# Reshaping a minibinder against a PAS fold-4 protein

A tryptophan, flanked by other aromatic side chains, marked the spot where a designed loop met its target, a PAS fold-4 domain-containing protein from a Planctomycetales bacterium. The loop joined two helices of a 70-residue minibinder. All structures and outcomes described here were predicted by computation, and none was measured in an experiment.

Target sequence: MTNSNHAGLVVTYAIDHADKLVNVNEEWTRFAQENEGGTRLHPESVIGQSLWTFVREDTLQQLYQQLVTTVRQSHVQVNFDFRCDSPRFRRHMHMTMTPREDNHVQFTSVTTRIETRNDGLRAAAAFTGVTHVTRCSICNLYKLSDGRWSEVAAALDQDGLLNSNQRPRLIWGVCNPCKERLAATT

Starting binder: MLKEELEDFKEVYRELKEEEKELIEKGEGYNPIAPSANDSLHVQDFLEAAKVNIRALAEELGDDEIEDFF

Backbone model:
């Protein structure tokens, strides 16, 4: 059970010219510990590693790489909102990527709002055959079979995200609205 | 049919709990770099959804002891 539930938390980390992590702040450590990140996220374990070890989903990785390239080449700051939900909380967060000396890039992630998730996970209607469900890495919404993106409760109600014969496999992706939104920051 | 469905959801819940345990033991849970895509988040949403379904089926069946399963 995760209880990182206060607004104003500021996590920072930075990468060098080769995209390797070179520093993290104290809030990084607290965030990872409070959200069950394990020893793999301790500062001594992450410094020197490539940022892309931690951004494993291809679409999100490509988006971040494009943003980092823009920050370096145009010497501009980029900003965007994203979600980092836990089962009990919707966490609204804000990312800032800032150019620094020697082609370093600093990332600042601020928790701006936390809401309790009580949108009613309800018993699903009888449902057949969903084997995959896509979730957006940026806004955390689930893709419905009709192409809309929704919170988990509506996905359970409409598409039967879970059934008694098998659970669906989750696929992380990035929804088109979030792709467009991130592209517009540059 | 309801009783079979309840037992099937219990098995789904057990499988999800085992997956959650494995992710936590590997330290592949929540990470601050890409917090919106943490590997454990989908398992936790699915666990909660399975629990809701199990409770609803148990209520329809009059199973007053279902909380002992959890």
């Amino acid at each position: 059970m995760t209880n990182s539930n206060h607004a104003g938390l500021v996590v920072t980390y930075a990468i060098d010219h080769a995209d390797k992590l070179v520093n993290v702040n104290e809030e990084w450590t607290r965030f990872a510990q409070e959200n069950e990140g394990g020893t793999r996220l301790h500062p001594e374990s992450v410094i020197g590693q490539s940022l892309w070890t931690f951004v494993r989903e291809d679409t999100l990785q490509q988006l971040y790489q494009q943003l980092v390239t823009t920050v370096r080449q145009s010497h501009v700051q980029v900003n965007f909102d994203f979600r980092c939900d836990s089962p009990r909380f919707r966490r609204h967060m804000h990312m800032t990527m800032t150019p620094r000396e020697d082609n370093h890039v600093q990332f600042t992630s601020v928790t701006t709002r936390i809401e309790t998730r009580n949108d009613g996970l309800r018993a699903a209607a009888a449902f057949t055959g969903v084997t995959h469900v896509t979730r957006c890495s940026i806004c955390n919404l689930y893709k419905l079979s009709d192409g809309r993106w929704s919170e988990v409760a509506a996905a359970l109600d409409q598409d039967g995200l879970l059934n008694s014969n098998q659970r669906p496999r989750l696929i992380w992706g990035v929804c088109n609205p979030c792709k467009e939104r991130l592209a517009a920051t540059t | 049919m309801l009783k079979e469905e309840l037992e099937d959801f219990k098995e789904v819940y057990r499988e999800l709990k085992e997956e959650e345990k494995e992710l936590i033991e590997k330290g592949e849970g929540y990470n601050p770099i890409a917090p919106s895509a943490n590997d454990s988040l989908h398992v936790q949403d699915f666990l909660e959804a399975a629990k809701v379904n199990i409770r609803a089926l148990a209520e329809e069946l009059g199973d007053d002891e279902i909380e002992d399963f959890f």

The binder's first helix lay along target residues Leu162 to Arg167, its loop covered that tryptophan, Trp28, and its second helix passed target Arg117 and Arg135. Each variant carried swaps in the binder and was compared with the template, the best design up to that point.

## Trp9, Tyr37 and Asp61

Tryptophan in place of Phe9, tyrosine in place of Ala37 and aspartate in place of Leu61 left the ranking about the same. In the first helix, Trp9 extended to target Ala123. In the loop, Tyr37 met target Arg56, Leu60 and Trp172 and hydrogen-bonded to the Glu57 backbone. Position 61, in the second helix, stayed off the interface. The added contacts brought no net gain.

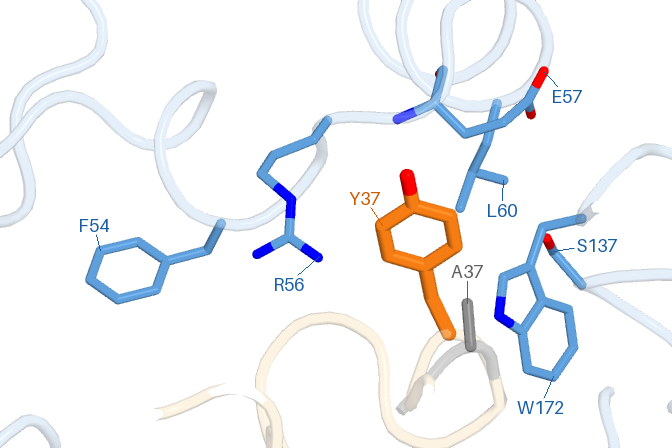
Tyrosine in place of Ala37 near target Arg56, Glu57, Leu60 and Trp172, with the old side chain gray, the new one orange and target residues blue. Here and below, any dashes link polar atoms that lie close in one sampled model; the text counts only contacts that most of the models share.

## Gln37, Asp44 and Gly56

A variant with glutamine in place of Ala37, aspartate in place of Gln44 and glycine in place of Ala56 ranked level with the template. Gln37 reached target Leu60. In the second helix, Asp44 still lay against target Pro87, and Gly56 gave up only a glancing contact with target Ala123.

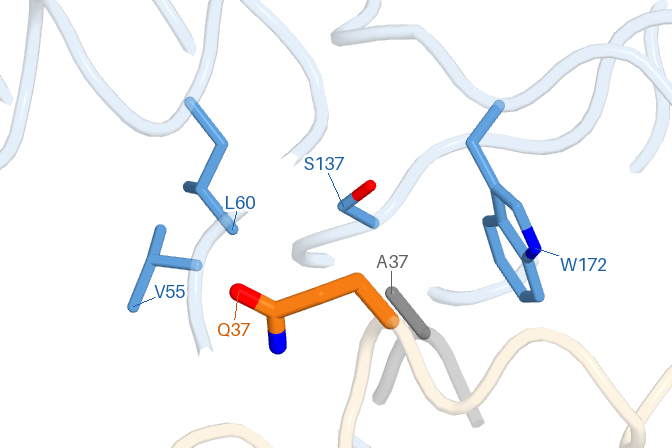
Glutamine in place of Ala37, near target Val55, Leu60 and Trp172.

## Gln19

Glutamine in place of Glu19 made little difference to the ranking. The neutral amide lost this first-helix position's salt bridge to target Arg167, but binder Glu15, one turn away, formed one instead and may have compensated.

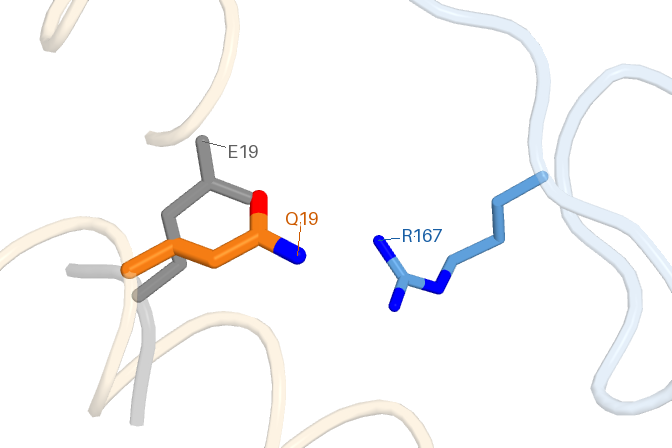
Glutamine in place of Glu19, beside target Arg167.

## Pro48

With proline in place of Glu48, the design ranked much as before. Both residues only grazed target Leu121 from the second helix. Proline often disrupts helices, and the contacts did not explain why it was tolerated.

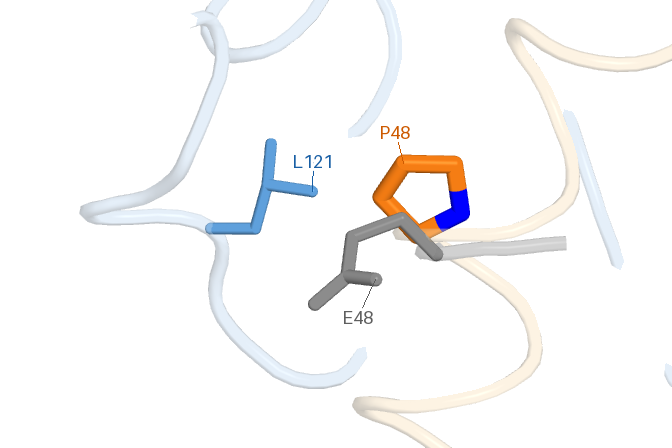
Proline in place of Glu48, beside target Leu121.

## Leu9

Leucine in place of Phe9 gave a comparable predicted binder. The smaller side chain lost the ring's contacts with target Leu162, Asn163 and Ser164. Gains elsewhere, including a salt bridge from binder Glu48 to target Arg88, possibly offset this.

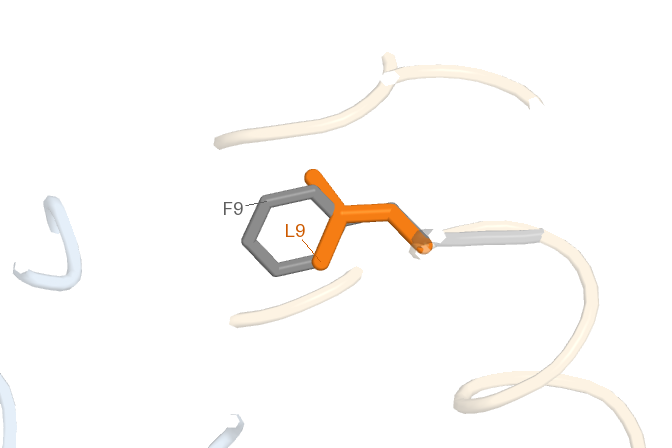
Leucine in place of Phe9, with the old binder laid onto the new pose.

## Ala35, Gln38 and Trp49

Alanine in place of Pro35, glutamine in place of Asn38 and tryptophan in place of Ala49 hardly moved the ranking. The loop lost the proline's fit against target Phe82 and Cys84, while position 38 remained peripheral. In the second helix, bulky Trp49 met target Leu162, whereas alanine had met Leu156.

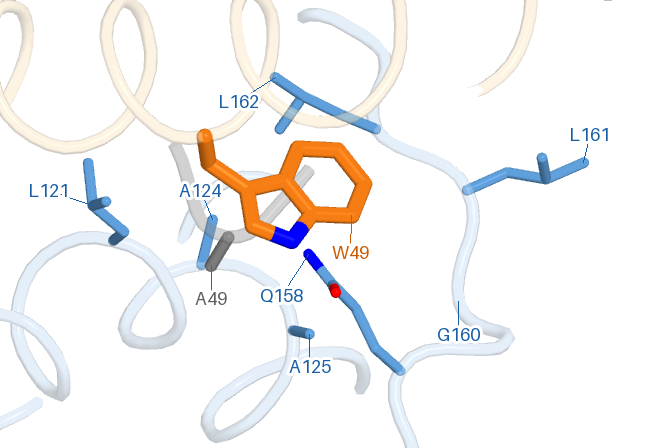
Tryptophan in place of Ala49, near target Leu121, Leu161 and Leu162.

## Asn8, Trp9 and Ile50

The combination of asparagine in place of Asp8, tryptophan in place of Phe9 and isoleucine in place of Ala50 ranked alongside the template. Asn8 stayed against target Ser164, Trp9 again added target Ala123, and Ile50 firmed up a marginal contact with target Leu162. More nonpolar contact here was apparently not enough.

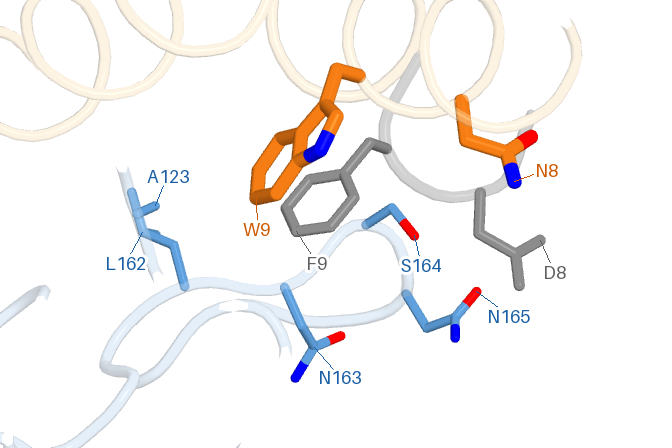
Tryptophan in place of Phe9 and asparagine in place of Asp8, near target Ala123, Leu162 and Ser164.

## Asp33

Aspartate in place of Ile33 produced no clear change in rank. The loop's isoleucine had nestled among target Tyr13, Leu21, Trp28, Leu51 and Phe54. Aspartate left most of these, touched target Met95 and hydrogen-bonded to Tyr13 and Tyr64. Those tyrosine hydroxyls may have made a charge acceptable in otherwise oily surroundings.

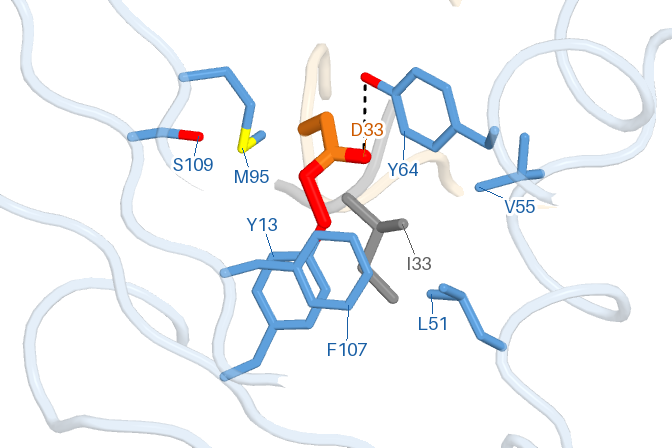
Aspartate in place of Ile33, among target Tyr13, Tyr64 and Met95.

## Leu34, Met44 and His45

Leucine in place of Ala34, methionine in place of Gln44 and histidine in place of Asp45 yielded a similar predicted binder. Leu34 settled against target Tyr13, Trp28, Leu51 and Phe54, where alanine had made little contact, and Met44 stayed on target Pro87. His45 exchanged salt bridges with target Arg117 and Arg135 for hydrogen bonds to Arg135 and the Ser86 backbone. Better loop packing may have balanced the lost charge pairing.

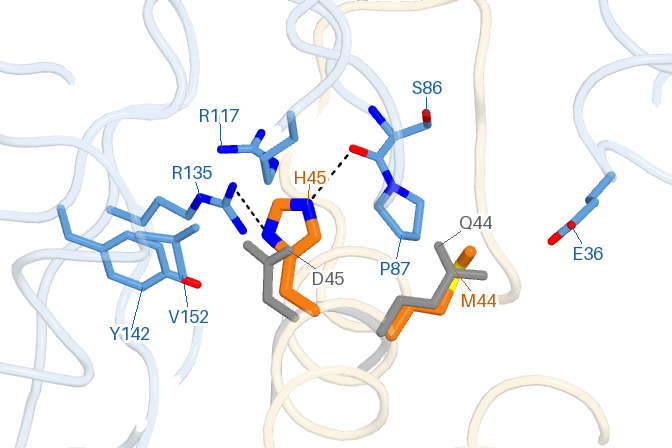
Histidine in place of Asp45 and methionine in place of Gln44, near target Pro87, Arg117 and Arg135.

## Val33, Pro34 and Glu45

With valine in place of Ile33, proline in place of Ala34 and glutamate in place of Asp45, the design ranked far better and became the template.

Val33 kept most of isoleucine's hydrophobic neighbors but lost the backbone hydrogen bond to target Tyr13. Whereas Ala34 had only skimmed the surface, Pro34 rested on target Phe82, and its backbone hydrogen-bonded to target Tyr64. Proline restricts backbone motion and may have held the loop in a suitable shape. The longer Glu45 preserved both arginine salt bridges and reached target Pro87, despite approaching the like charge of Asp85.

The binder also shifted its pose, bringing its Glu15 to target Arg167, its Pro35 to target Ile138 and its His42 to target Arg135. Because the swaps came together, none could be credited alone.

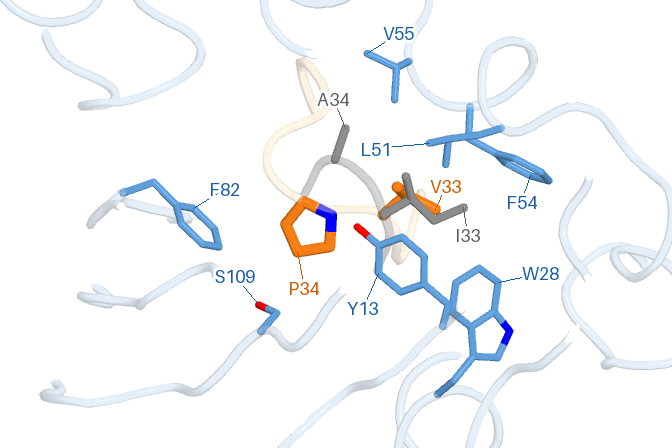
Valine in place of Ile33 and proline in place of Ala34, among target Tyr13, Trp28, Phe54 and Phe82.

## Gln16

Glutamine in place of Leu16 ranked worse than the new template. Leucine had leaned from the first helix onto target Arg167, which glutamine scarcely reached. Arginine has a hydrocarbon stem beneath its charged tip, and leucine probably covered it better.

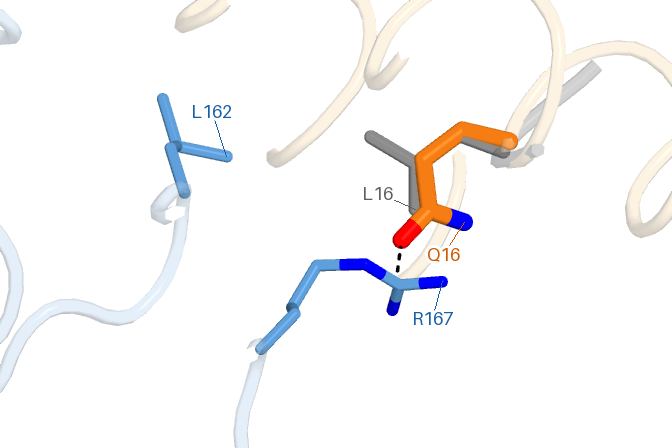
Glutamine in place of Leu16, near target Leu162 and Arg167.

## Glu16

Glutamate in place of Leu16 made a far poorer predicted binder. It kept contact with target Arg167 and even added a salt bridge, but binder Glu15 lost its own bridge to that residue. Binder Pro35 also left target Ile138, and binder His42 lost a hydrogen bond to target Tyr142. Both polar swaps thus suggested that position 16 needed a nonpolar side chain, with another acid perhaps competing against its neighbors.

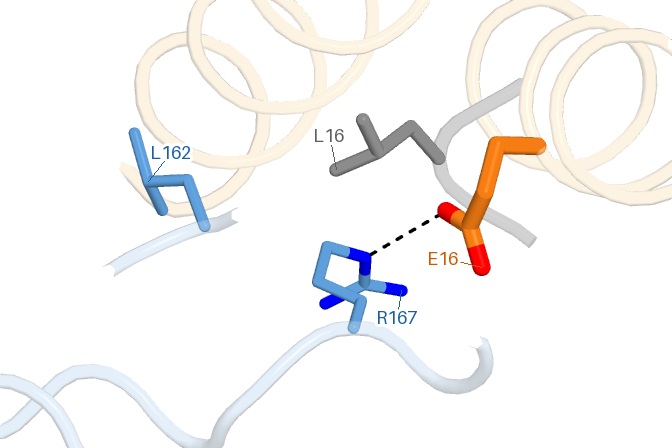
Glutamate in place of Leu16, near target Leu162 and Arg167.

## Met46

Methionine in place of Phe46 ranked better and was carried forward. From the second helix, phenylalanine had touched target Tyr142, Leu161 and Leu162. Methionine retained just the leucines, while binder Glu48 gained a salt bridge to target Arg88. A flexible nonpolar chain may have fitted this space more easily than a rigid ring.

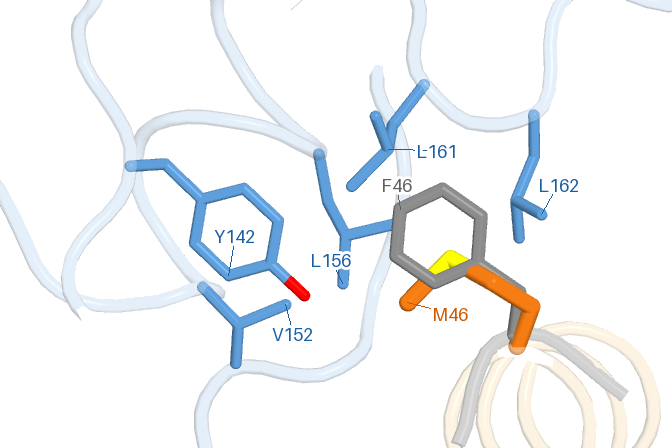
Methionine in place of Phe46, near target Tyr142, Leu161 and Leu162.

## Leu12, Gln15 and Gln53

The variant carrying leucine in place of Val12, glutamine in place of Glu15 and glutamine in place of Asn53 was a poorer predicted binder. Leu12 kept target Leu162 but lost Ser164 and Arg167, and Gln15 gave up the salt bridge to that arginine. In the second helix, Asn53 had hydrogen-bonded to target Arg122 and the backbones of Leu121 and Ala123, bonds that the longer glutamine failed to make. Any of these losses could have contributed.

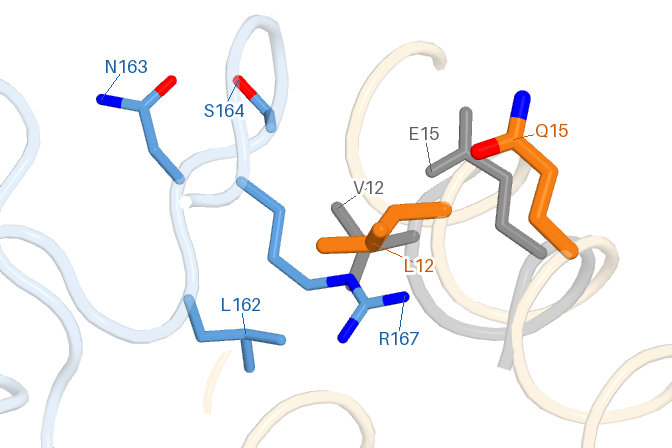
Leucine in place of Val12 and glutamine in place of Glu15, near target Leu162, Ser164 and Arg167.

## Ser31

Serine in place of Asn31 ranked about the same and was not kept. It turned a faint loop contact with target Phe54 into a hydrogen bond to that residue's backbone, perhaps worth little more than the bond to water it would replace.

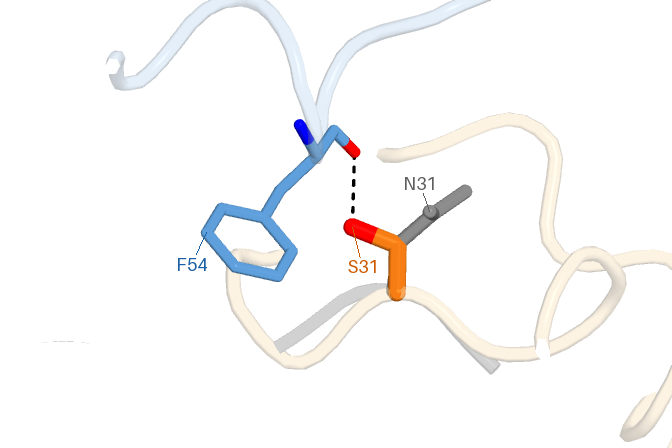
Serine in place of Asn31, beside target Phe54.

## Trp9, Ala42 and Lys52

Together, tryptophan in place of Phe9, alanine in place of His42 and lysine in place of Val52 ranked far worse. Trp9 added target Asn163 and Ser164. In the second helix, however, Ala42 lost histidine's hydrogen bonds to target Arg135 and Tyr142 and its close fit with Leu170, while Lys52 loosened the contact with target Leu121. Since Trp9 had been tolerated in variants of the starting design, these losses seemed the likelier cause, although neither swap was tested alone.

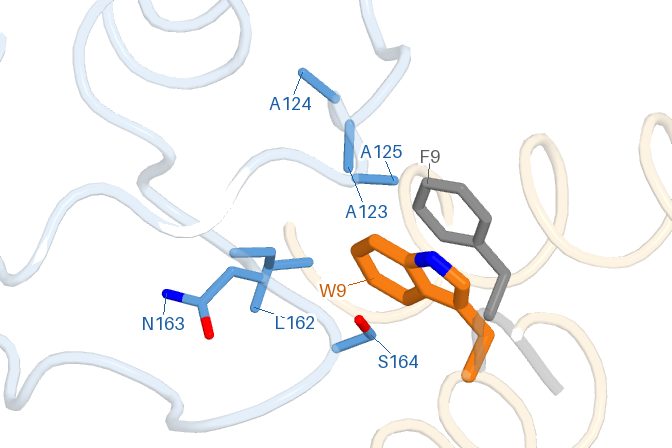
Tryptophan in place of Phe9, near target Ala123, Leu162, Asn163 and Ser164.

## The resulting design and the target's preferences

The best design ranked far better than the start. It carried valine in place of Ile33, proline in place of Ala34, glutamate in place of Asp45 and methionine in place of Phe46, and its interface was predicted with confidence.

Final binder: MLKEELEDFKEVYRELKEEEKELIEKGEGYNPVPPSANDSLHVQEMLEAAKVNIRALAEELGDDEIEDFF

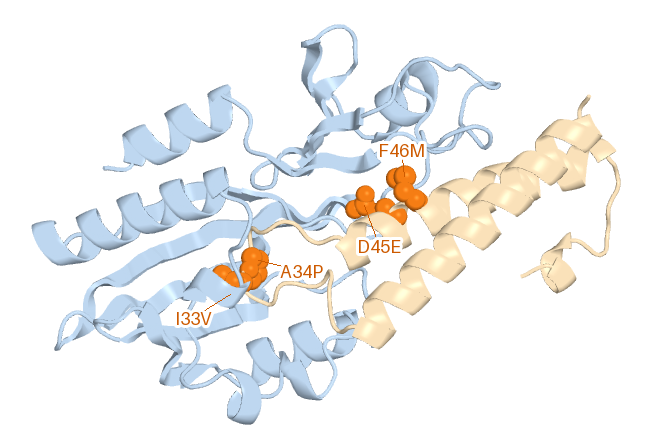
The final complex, with the target pale blue, the binder pale orange and side chains that differ from the start as orange spheres.

In the binder's loop, the predictions favored nonpolar side chains: Tyr30 and Pro32 over target Phe31 and Trp28, Val33 against target Tyr13 and Phe54, and Pro34 and Pro35 beside target Tyr64 and Phe82. The large gain belonged jointly to Val33, Pro34 and Glu45.

In the second helix, they favored an acid at 45 facing target Arg117 and Arg135, and flexible methionine at 46 against target Leu161 and Leu162. Hydrogen-bonding His42 and Asn53 and nonpolar Val52 also appeared worth keeping, though only on the evidence of combined swaps.

In the first helix, they favored surrounding target Arg167 with nonpolar Val12 and Leu16 and acidic Glu15 and Glu19. The clearest thing to avoid was a polar residue at 16, even one offering a salt bridge. Variants with extra bulk at 9, 37, 49 or 50 made new contacts without improving predicted binding.